The target was riboflavin synthase from an unclassified Candidatus Omnitrophota organism, possibly a single domain of it. Its site combined a largely hydrophobic helical surface with neighbouring loops, and the binder was a 94-residue helical minibinder.

Target sequence: MFTGIIEELGKVGKISKRKEILNIGIKAKKIISNTKIGESVAVNGVCLTVVEKKEGLLFFDCIKETQKFTNLGNLRLNELVNLERPLKTDSLLSGHIVLGHVDGMGRILKKDKEGEEVNLYMEVDREIVSYLIPNGSIALDGVSLTIRDIGENYLSVRLIPYTLRTTTLGFKKPGDYLNIEVDILAKYIKKFLNIKEKKEITEDFLKEHGFL

Starting binder: GAREDARESLRILRELKRRMPPSFARVIEQARELVRQLLRKGSPAAARRLRQIAFMLRLILGPVRAGNNTPEDYAMMRAVRMSLVAHAQATLAQ

Predicted starting complex, target first:
């Protein structure tokens, strides 16, 4: 499990493919000394296992499904990626619980400046929208964020200067894709609403139960 | 209100401690302390968090009472409880 608080921007240093396995070598300075072979790392919010450490690089194997359904399948040399090590203890956090199981991708529509902050708008599938909670949590490329606007097929988030400087969200542009993981609380709520044949999370439901 | 939500949450957490595997006992006691801290905080944000906690705990209690839970079901319940704890801690830090 992860928190969505990025520890380091890594850089893709090597890419190779054998049969259907994509092997990615990511240059990491801060986390590499405390990361062992066999341990998990979130790479753009995708939980991957370290298979090798060599020459300042952490290597990961990315299976075909992960290549298809996350932005890891399209990584290029020198591209920046968000890195986070697993949650070690029950410490206080300013993020939320991030599993590292990406639910899909969304395309950046625009980034609007508001002083030193940026409002990022992204297109998302209607299925993903059905899990979104106003002012709730979401992970974008593994970054824990508060949802601002929710539309029929989009969401927006507000990015503060620290996030812009320290994560991929400051470097990605309109047209680029972000990995999305919806909040585990929303998944659990939807699971129980489906069992009771209540089809959607409504605004009245959210107000009644303290989510709004 | 907030007092009712806290009382309900504490009642459910006591029953969950009794019914769930012993490995959950520590997390359950941490959750009980956070509920008390949120009630003492008394802010509108803390009150909303208490409402959320009471609701989510009711959703967990039903399946636990039924007793037909798989290891996967307990793993999901653990992740949900950890998420509630994390949100409560974030609210208290404000």

At the start, binder helix 3 lay against target Y188, I189, F192 and the stretch from F205 to F211. Helix 4 met target L185, Y188 and K191, along with loop residues M1, L93 and I97. All structures and outcomes were computed rather than measured, with each substitution's effect inferred from the predicted interface.

## Round 1: A90K

Binder A90, on helix 4, only grazed target L93. The A90K variant was predicted to bind better and became the baseline. The lysine lay against target S94 and hydrogen-bonded to the G95 backbone, probably anchoring a loop that alanine could hardly reach. Elsewhere, binder R26 gained a salt bridge to target D90, and binder M76 met target I184.

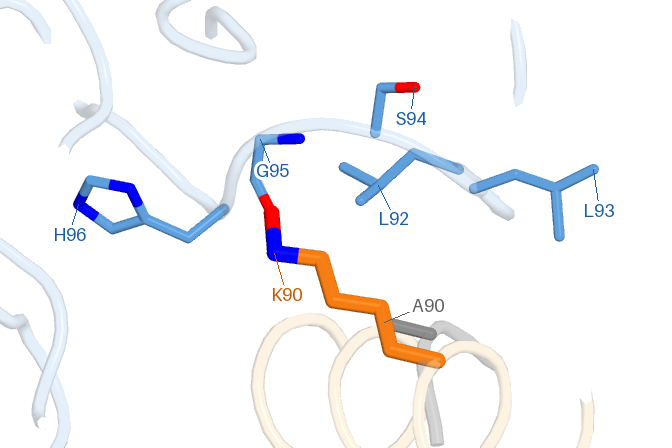
A90K beside target L92 through H96, with the old side chain gray, the new one orange and target residues blue. Each close-up shows one of several predicted models, with close polar atoms joined by dashes; the text counts only contacts that most of the models share.

## Round 2: Q30L/F55L/A86L

Binder Q30 brushed target S91, F55 rested on target F205, H209 and F211, and A86 touched target L92. The variant's predicted grip was far looser than before. No reliable pose emerged, so the loss of an aromatic ring at 55 and crowding at 86 remained only possible explanations.

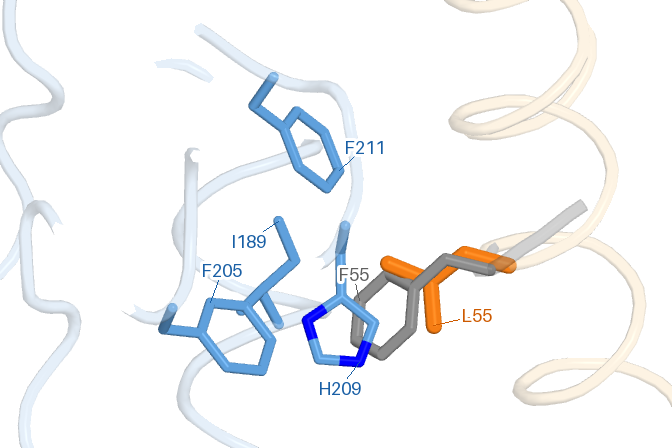
F55L among target I189, F205, H209 and F211.

## Round 3: Q89D

Binder Q89 lightly touched target S91, L92 and L93. Relative to the baseline, Q89D was expected to bind much worse. Its placement was uncertain, but a negative charge may have been unwelcome near those leucines and target D90.

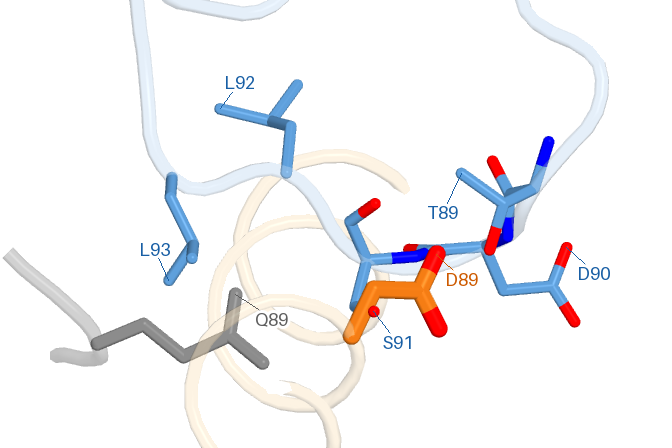
Q89D laid onto the earlier pose, beside target T89 through L93.

## Round 4: P63F/V80I/M82I

Binder P63 had no consistent partner, V80 sat on target L185 and Y188, and M82 met target M1, D90 and I97. In the prediction, P63F/V80I/M82I appeared to compromise binding severely. Without a dependable pose, no single substitution could be blamed, although keeping the side chains hydrophobic was evidently not enough.

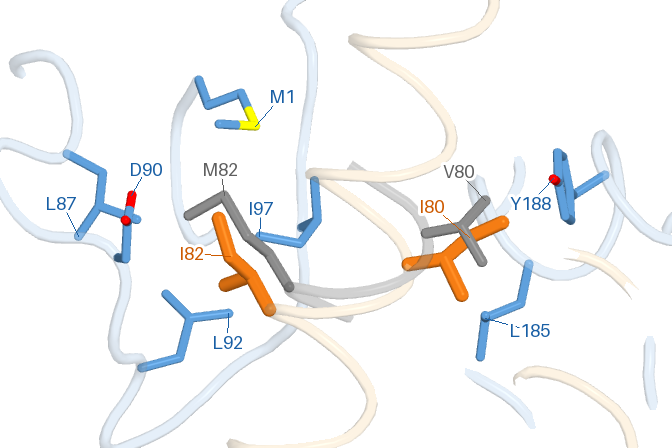
M82I and V80I with target M1, D90, I97, L185 and Y188.

## Round 5: R51K

Binder R51, on helix 3, hydrogen-bonded to the target E208 backbone and leaned on H209 and G210. For predicted binding, R51K was about neutral, and the baseline stayed. Lysine kept only the H209 contact, suggesting that arginine's hydrogen bond contributed little.

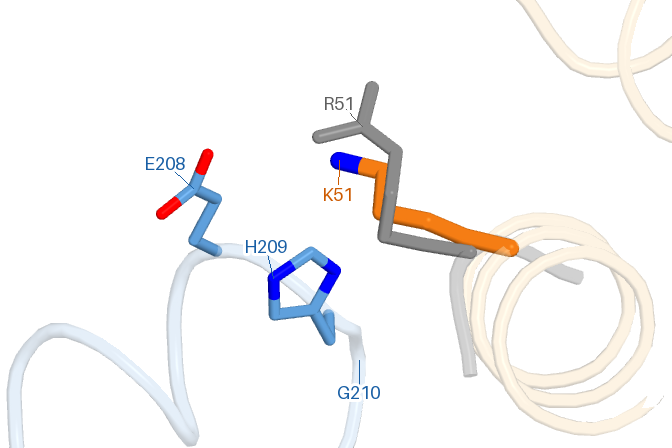
R51K beside target E208, H209 and G210.

## Round 6: P63E

Binder P63, on helix 3, made no lasting target contact. The P63E variant was predicted to bind about the same and was not kept. Glutamate formed a salt bridge with target K191, and binder R48 reached target G210. The cost of pulling charged groups from water may have offset their attraction.

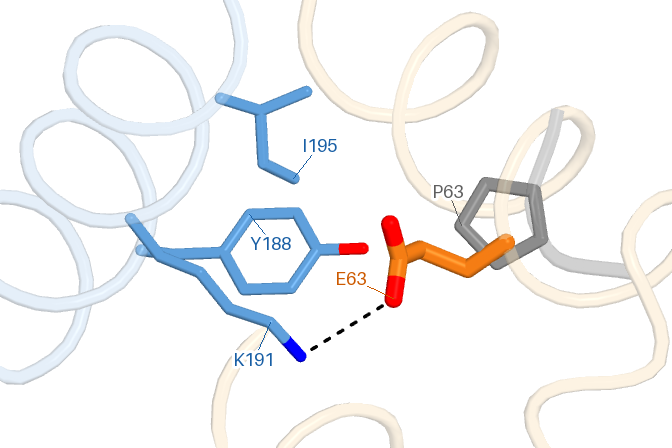
P63E near target Y188, K191 and I195.

## Round 7: R51K/Q52M/P63E

The two preceding substitutions returned with one at binder Q52, which touched target G210 and F211 and shared a backbone hydrogen bond with H209. The modelled grip was tighter than before, and all three entered the baseline.

M52 preserved those contacts, K51 touched target H209 and G210, and E63 paired with target K191, which binder D73 released. Methionine plausibly suited the F211 ring better than polar glutamine did. However, Q52M was never tried alone, so the gain may have required the combination.

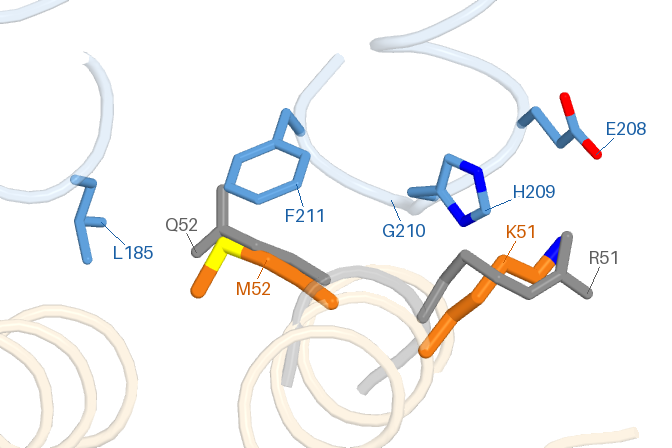
Q52M and R51K beside target E208, H209, G210 and F211.

## Round 8: M56K

Binder M56, on helix 3, nestled against target Y188, I189 and F211. Compared with the baseline, M56K was expected to bind far worse. No trustworthy pose was found, probably because this hydrophobic patch could not accommodate a charge.

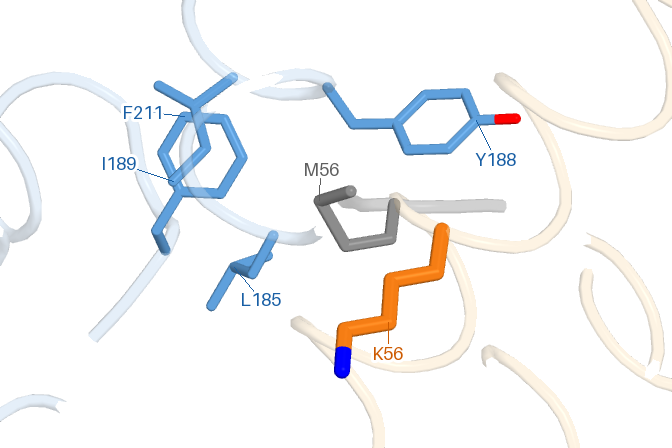
M56K among target L185, Y188, I189 and F211.

## Round 9: M82Q

Binder M82, on helix 4, contacted target M1, L87 and I97. M82Q appeared to weaken predicted binding. Glutamine retained M1 and I97 but lost L87, and its amide was likely a poorer match for these nonpolar neighbours.

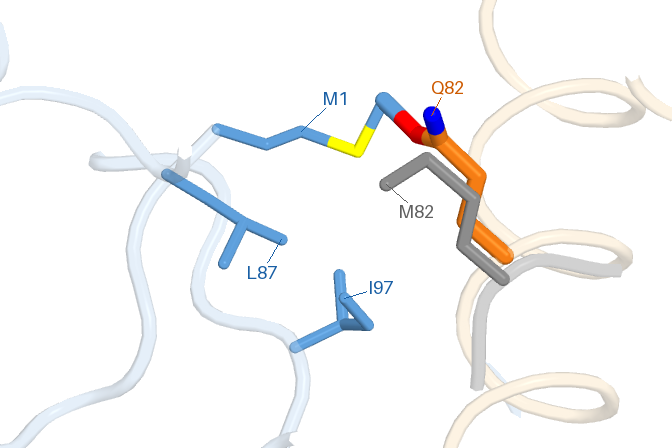
M82Q with target M1, L87 and I97.

## Round 10: L84K

Binder L84 rested against target L185. For computed binding, L84K was strongly detrimental. The variant could not be placed reliably, but replacing a leucine-to-leucine contact with a charged group was a plausible cause.

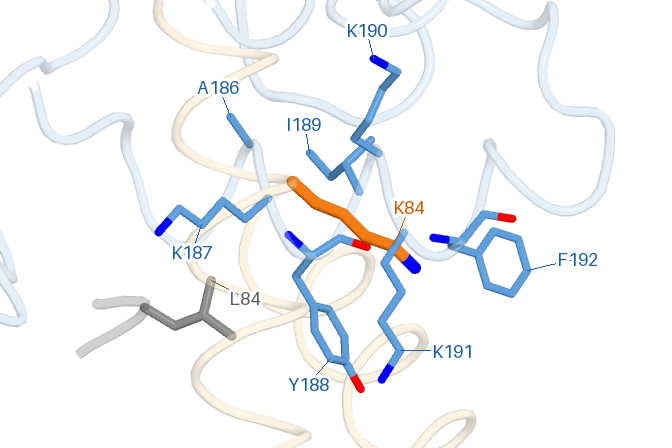
L84K laid onto the earlier pose, with target A186 through F192.

## Round 11: K90L

Binder K90 hydrogen-bonded to the backbone of target G95. The K90L variant was predicted to bind worse. Leucine merely skimmed target L93 and G95. Since both alanine and leucine fell short of lysine, its reach and hydrogen-bonding tip probably mattered more than bulk.

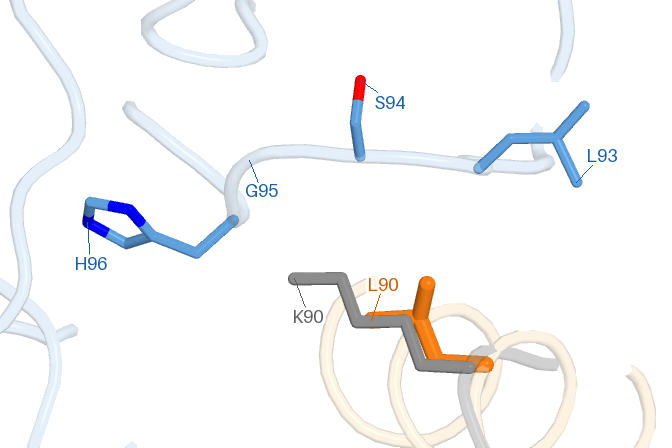
K90L beside target L93, S94, G95 and H96.

## Round 12: A79W

Binder A79, on helix 4, made glancing contact with target M1, I97, L99 and I184. The A79W variant's modelled grip was much looser. Tryptophan pressed on target I97 and L185, and the binder shifted. Despite new contacts elsewhere, binder V80 lost target L185 and Y188, and binder M56 lost target I189. The large ring apparently had no room in the original arrangement.

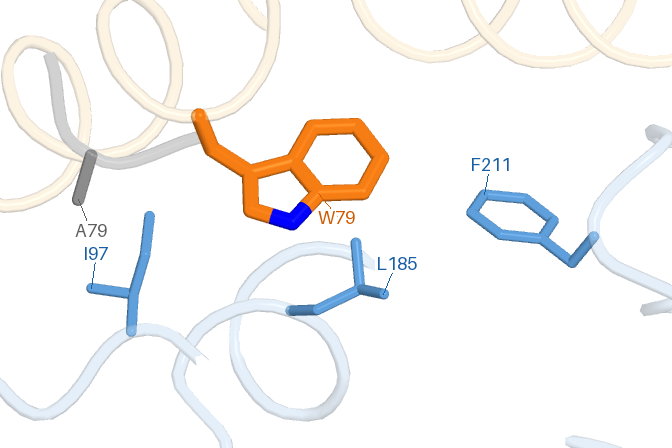
A79W with target I97, L185 and F211, the old binder laid onto the new pose.

## Round 13: K51R/R78I/A79G

Binder K51 touched target H209 and G210, R78 lay on target M1, and A79 faintly contacted its hydrophobic neighbours. Against the baseline, this variant was expected to bind far worse. It yielded no credible pose. Arginine had been tolerated at 51, so suspicion fell on R78I or helix-destabilizing A79G, neither of which was isolated.

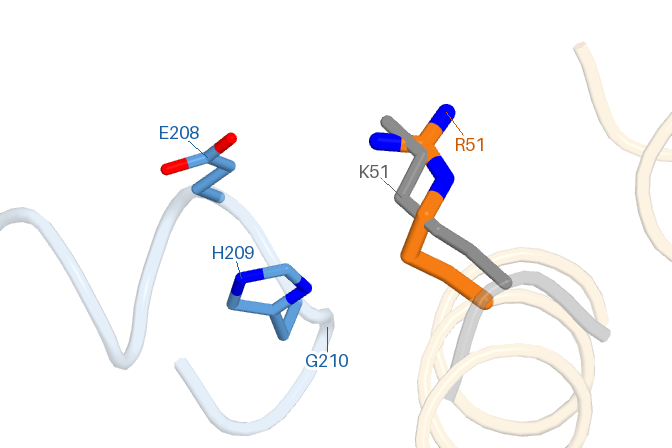
K51R beside target E208, H209 and G210.

## Round 14: R81L

Binder R81, on helix 4, had no persistent target contact. In the prediction, R81L appeared to boost binding greatly, and it joined the baseline. Leucine also lacked a steady partner, so direct contacts did not explain the gain. Elsewhere, binder D73 regained its salt bridge to target K191, while binder M76 and M77 met target K187 and Y188, respectively. Leucine may have helped settle helix 4 within the binder.

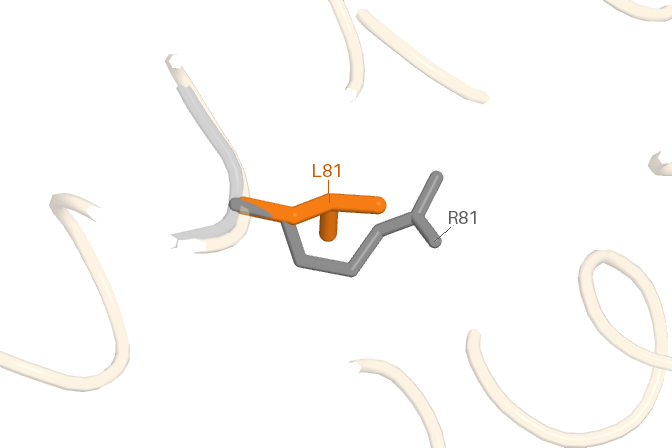
R81L, with no target residue close enough to be drawn.

## Round 15: M52F/F55R/M76W

Binder M52 lay along target H209 through F211, F55 on target F205, H209 and F211, and M76 on target I184, K187 and Y188. For predicted binding, the combination was highly detrimental.

W76 kept the same partners, but helix 3 contacts rearranged. F52 reached target L185 and I189 and lost its backbone bond to H209, while R55 bonded there and lacked the F205 contact. Binder L59 also lost target F192. Disrupted aromatic packing was a likely cost, though not traceable to one substitution.

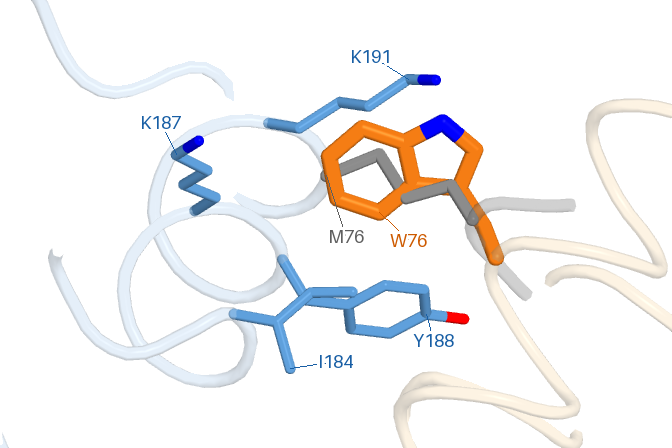
M76W with target I184, K187, Y188 and K191.

## Round 16: M77F

Binder M77 leaned on target Y188. The M77F variant was computed to bind worse. Phenylalanine kept that contact, and the backbones of binder L59 and I60 gained hydrogen bonds to Y188, but binder M76 lost target K187. These mixed changes offered no clear explanation.

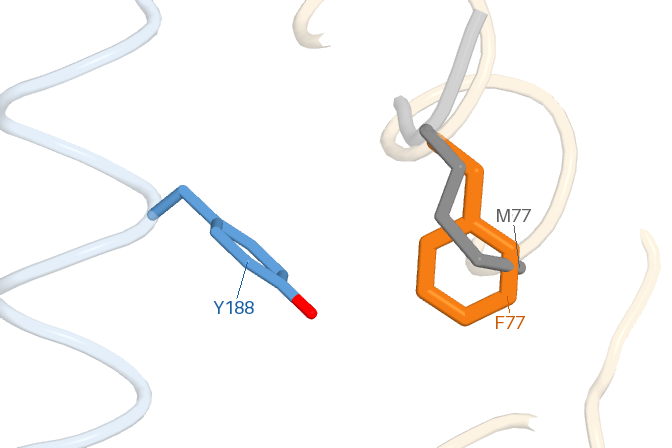
M77F beside target Y188.

## Round 17: R26K

Binder R26, on helix 2, formed a salt bridge with target D90. The R26K variant's predicted grip was about as tight as before, and arginine stayed. Lysine kept the bridge, suggesting that either positive side chain could serve.

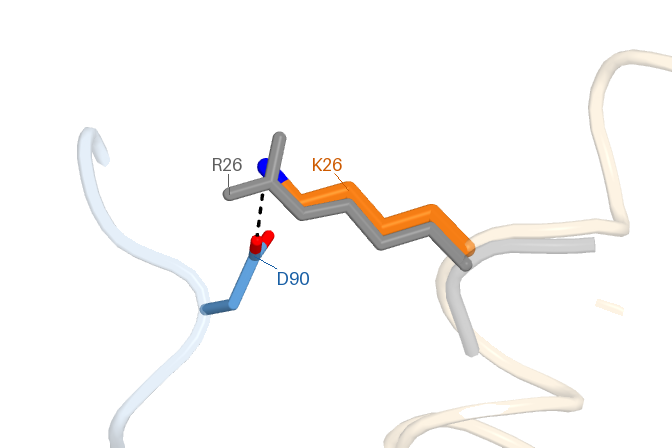
R26K beside target D90.

## Round 18: M76Y/A79H/V80E

Binder M76 contacted target I184, K187 and Y188, A79 touched target M1, and V80 sat on target L185 and Y188. Relative to the baseline, the variant was expected to bind much worse. Its pose was unresolved. A buried charge at 80 or crowding at 76 and 79 could each have contributed.

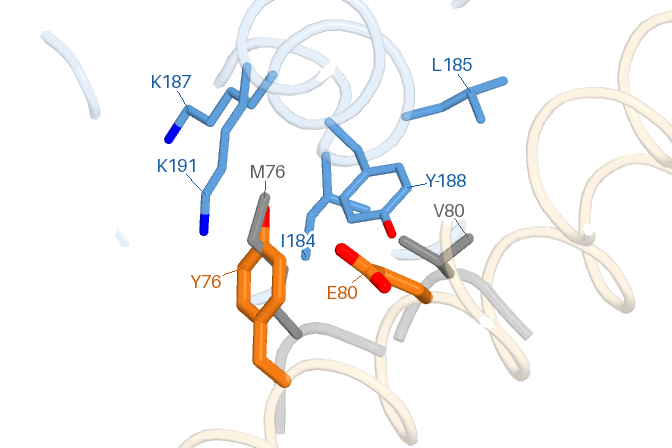
M76Y and V80E with target I184, L185, K187, Y188 and K191.

## What the predictions favored

The best design came from round 14, carried R51K/Q52M/P63E/R81L/A90K, and was predicted to bind far better than the start, with a confidently modelled interface.

Final binder: GAREDARESLRILRELKRRMPPSFARVIEQARELVRQLLRKGSPAAARRLKMIAFMLRLILGEVRAGNNTPEDYAMMRAVLMSLVAHAQKTLAQ

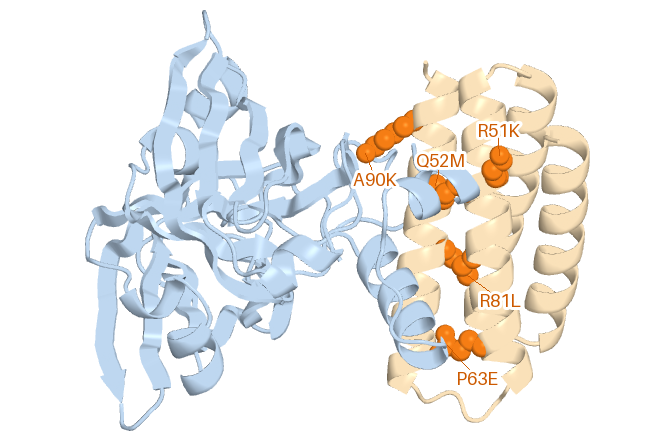
The final complex, with the target pale blue, the binder pale orange and side chains that differ from the start as orange spheres.

The predictions favored a hydrophobic face spanning two binder helices. On helix 3, M52, aromatic F55, M56, L59 and I60 covered the target surface around Y188, F192, F205 and F211. On helix 4, M76, M77, V80 and L84 covered target I184, L185 and Y188, while M82 and small A79 and S83 lay around target M1 and I97. Leucine was preferred to arginine at binder position 81, even without steady target contact.

Around this face, the favored design placed binder K90 at the target G95 backbone, a positive residue at 26 opposite target D90, and acidic E63 and D73 near target K191, although adding E63 alone made little difference. Either lysine or arginine served at 51.

The changes to avoid, according to the predictions, were lysine at binder 56 or 84, aspartate at 89, polar glutamine at 82, a nonpolar residue at 90, and bulky rings at 77 or, especially, 79.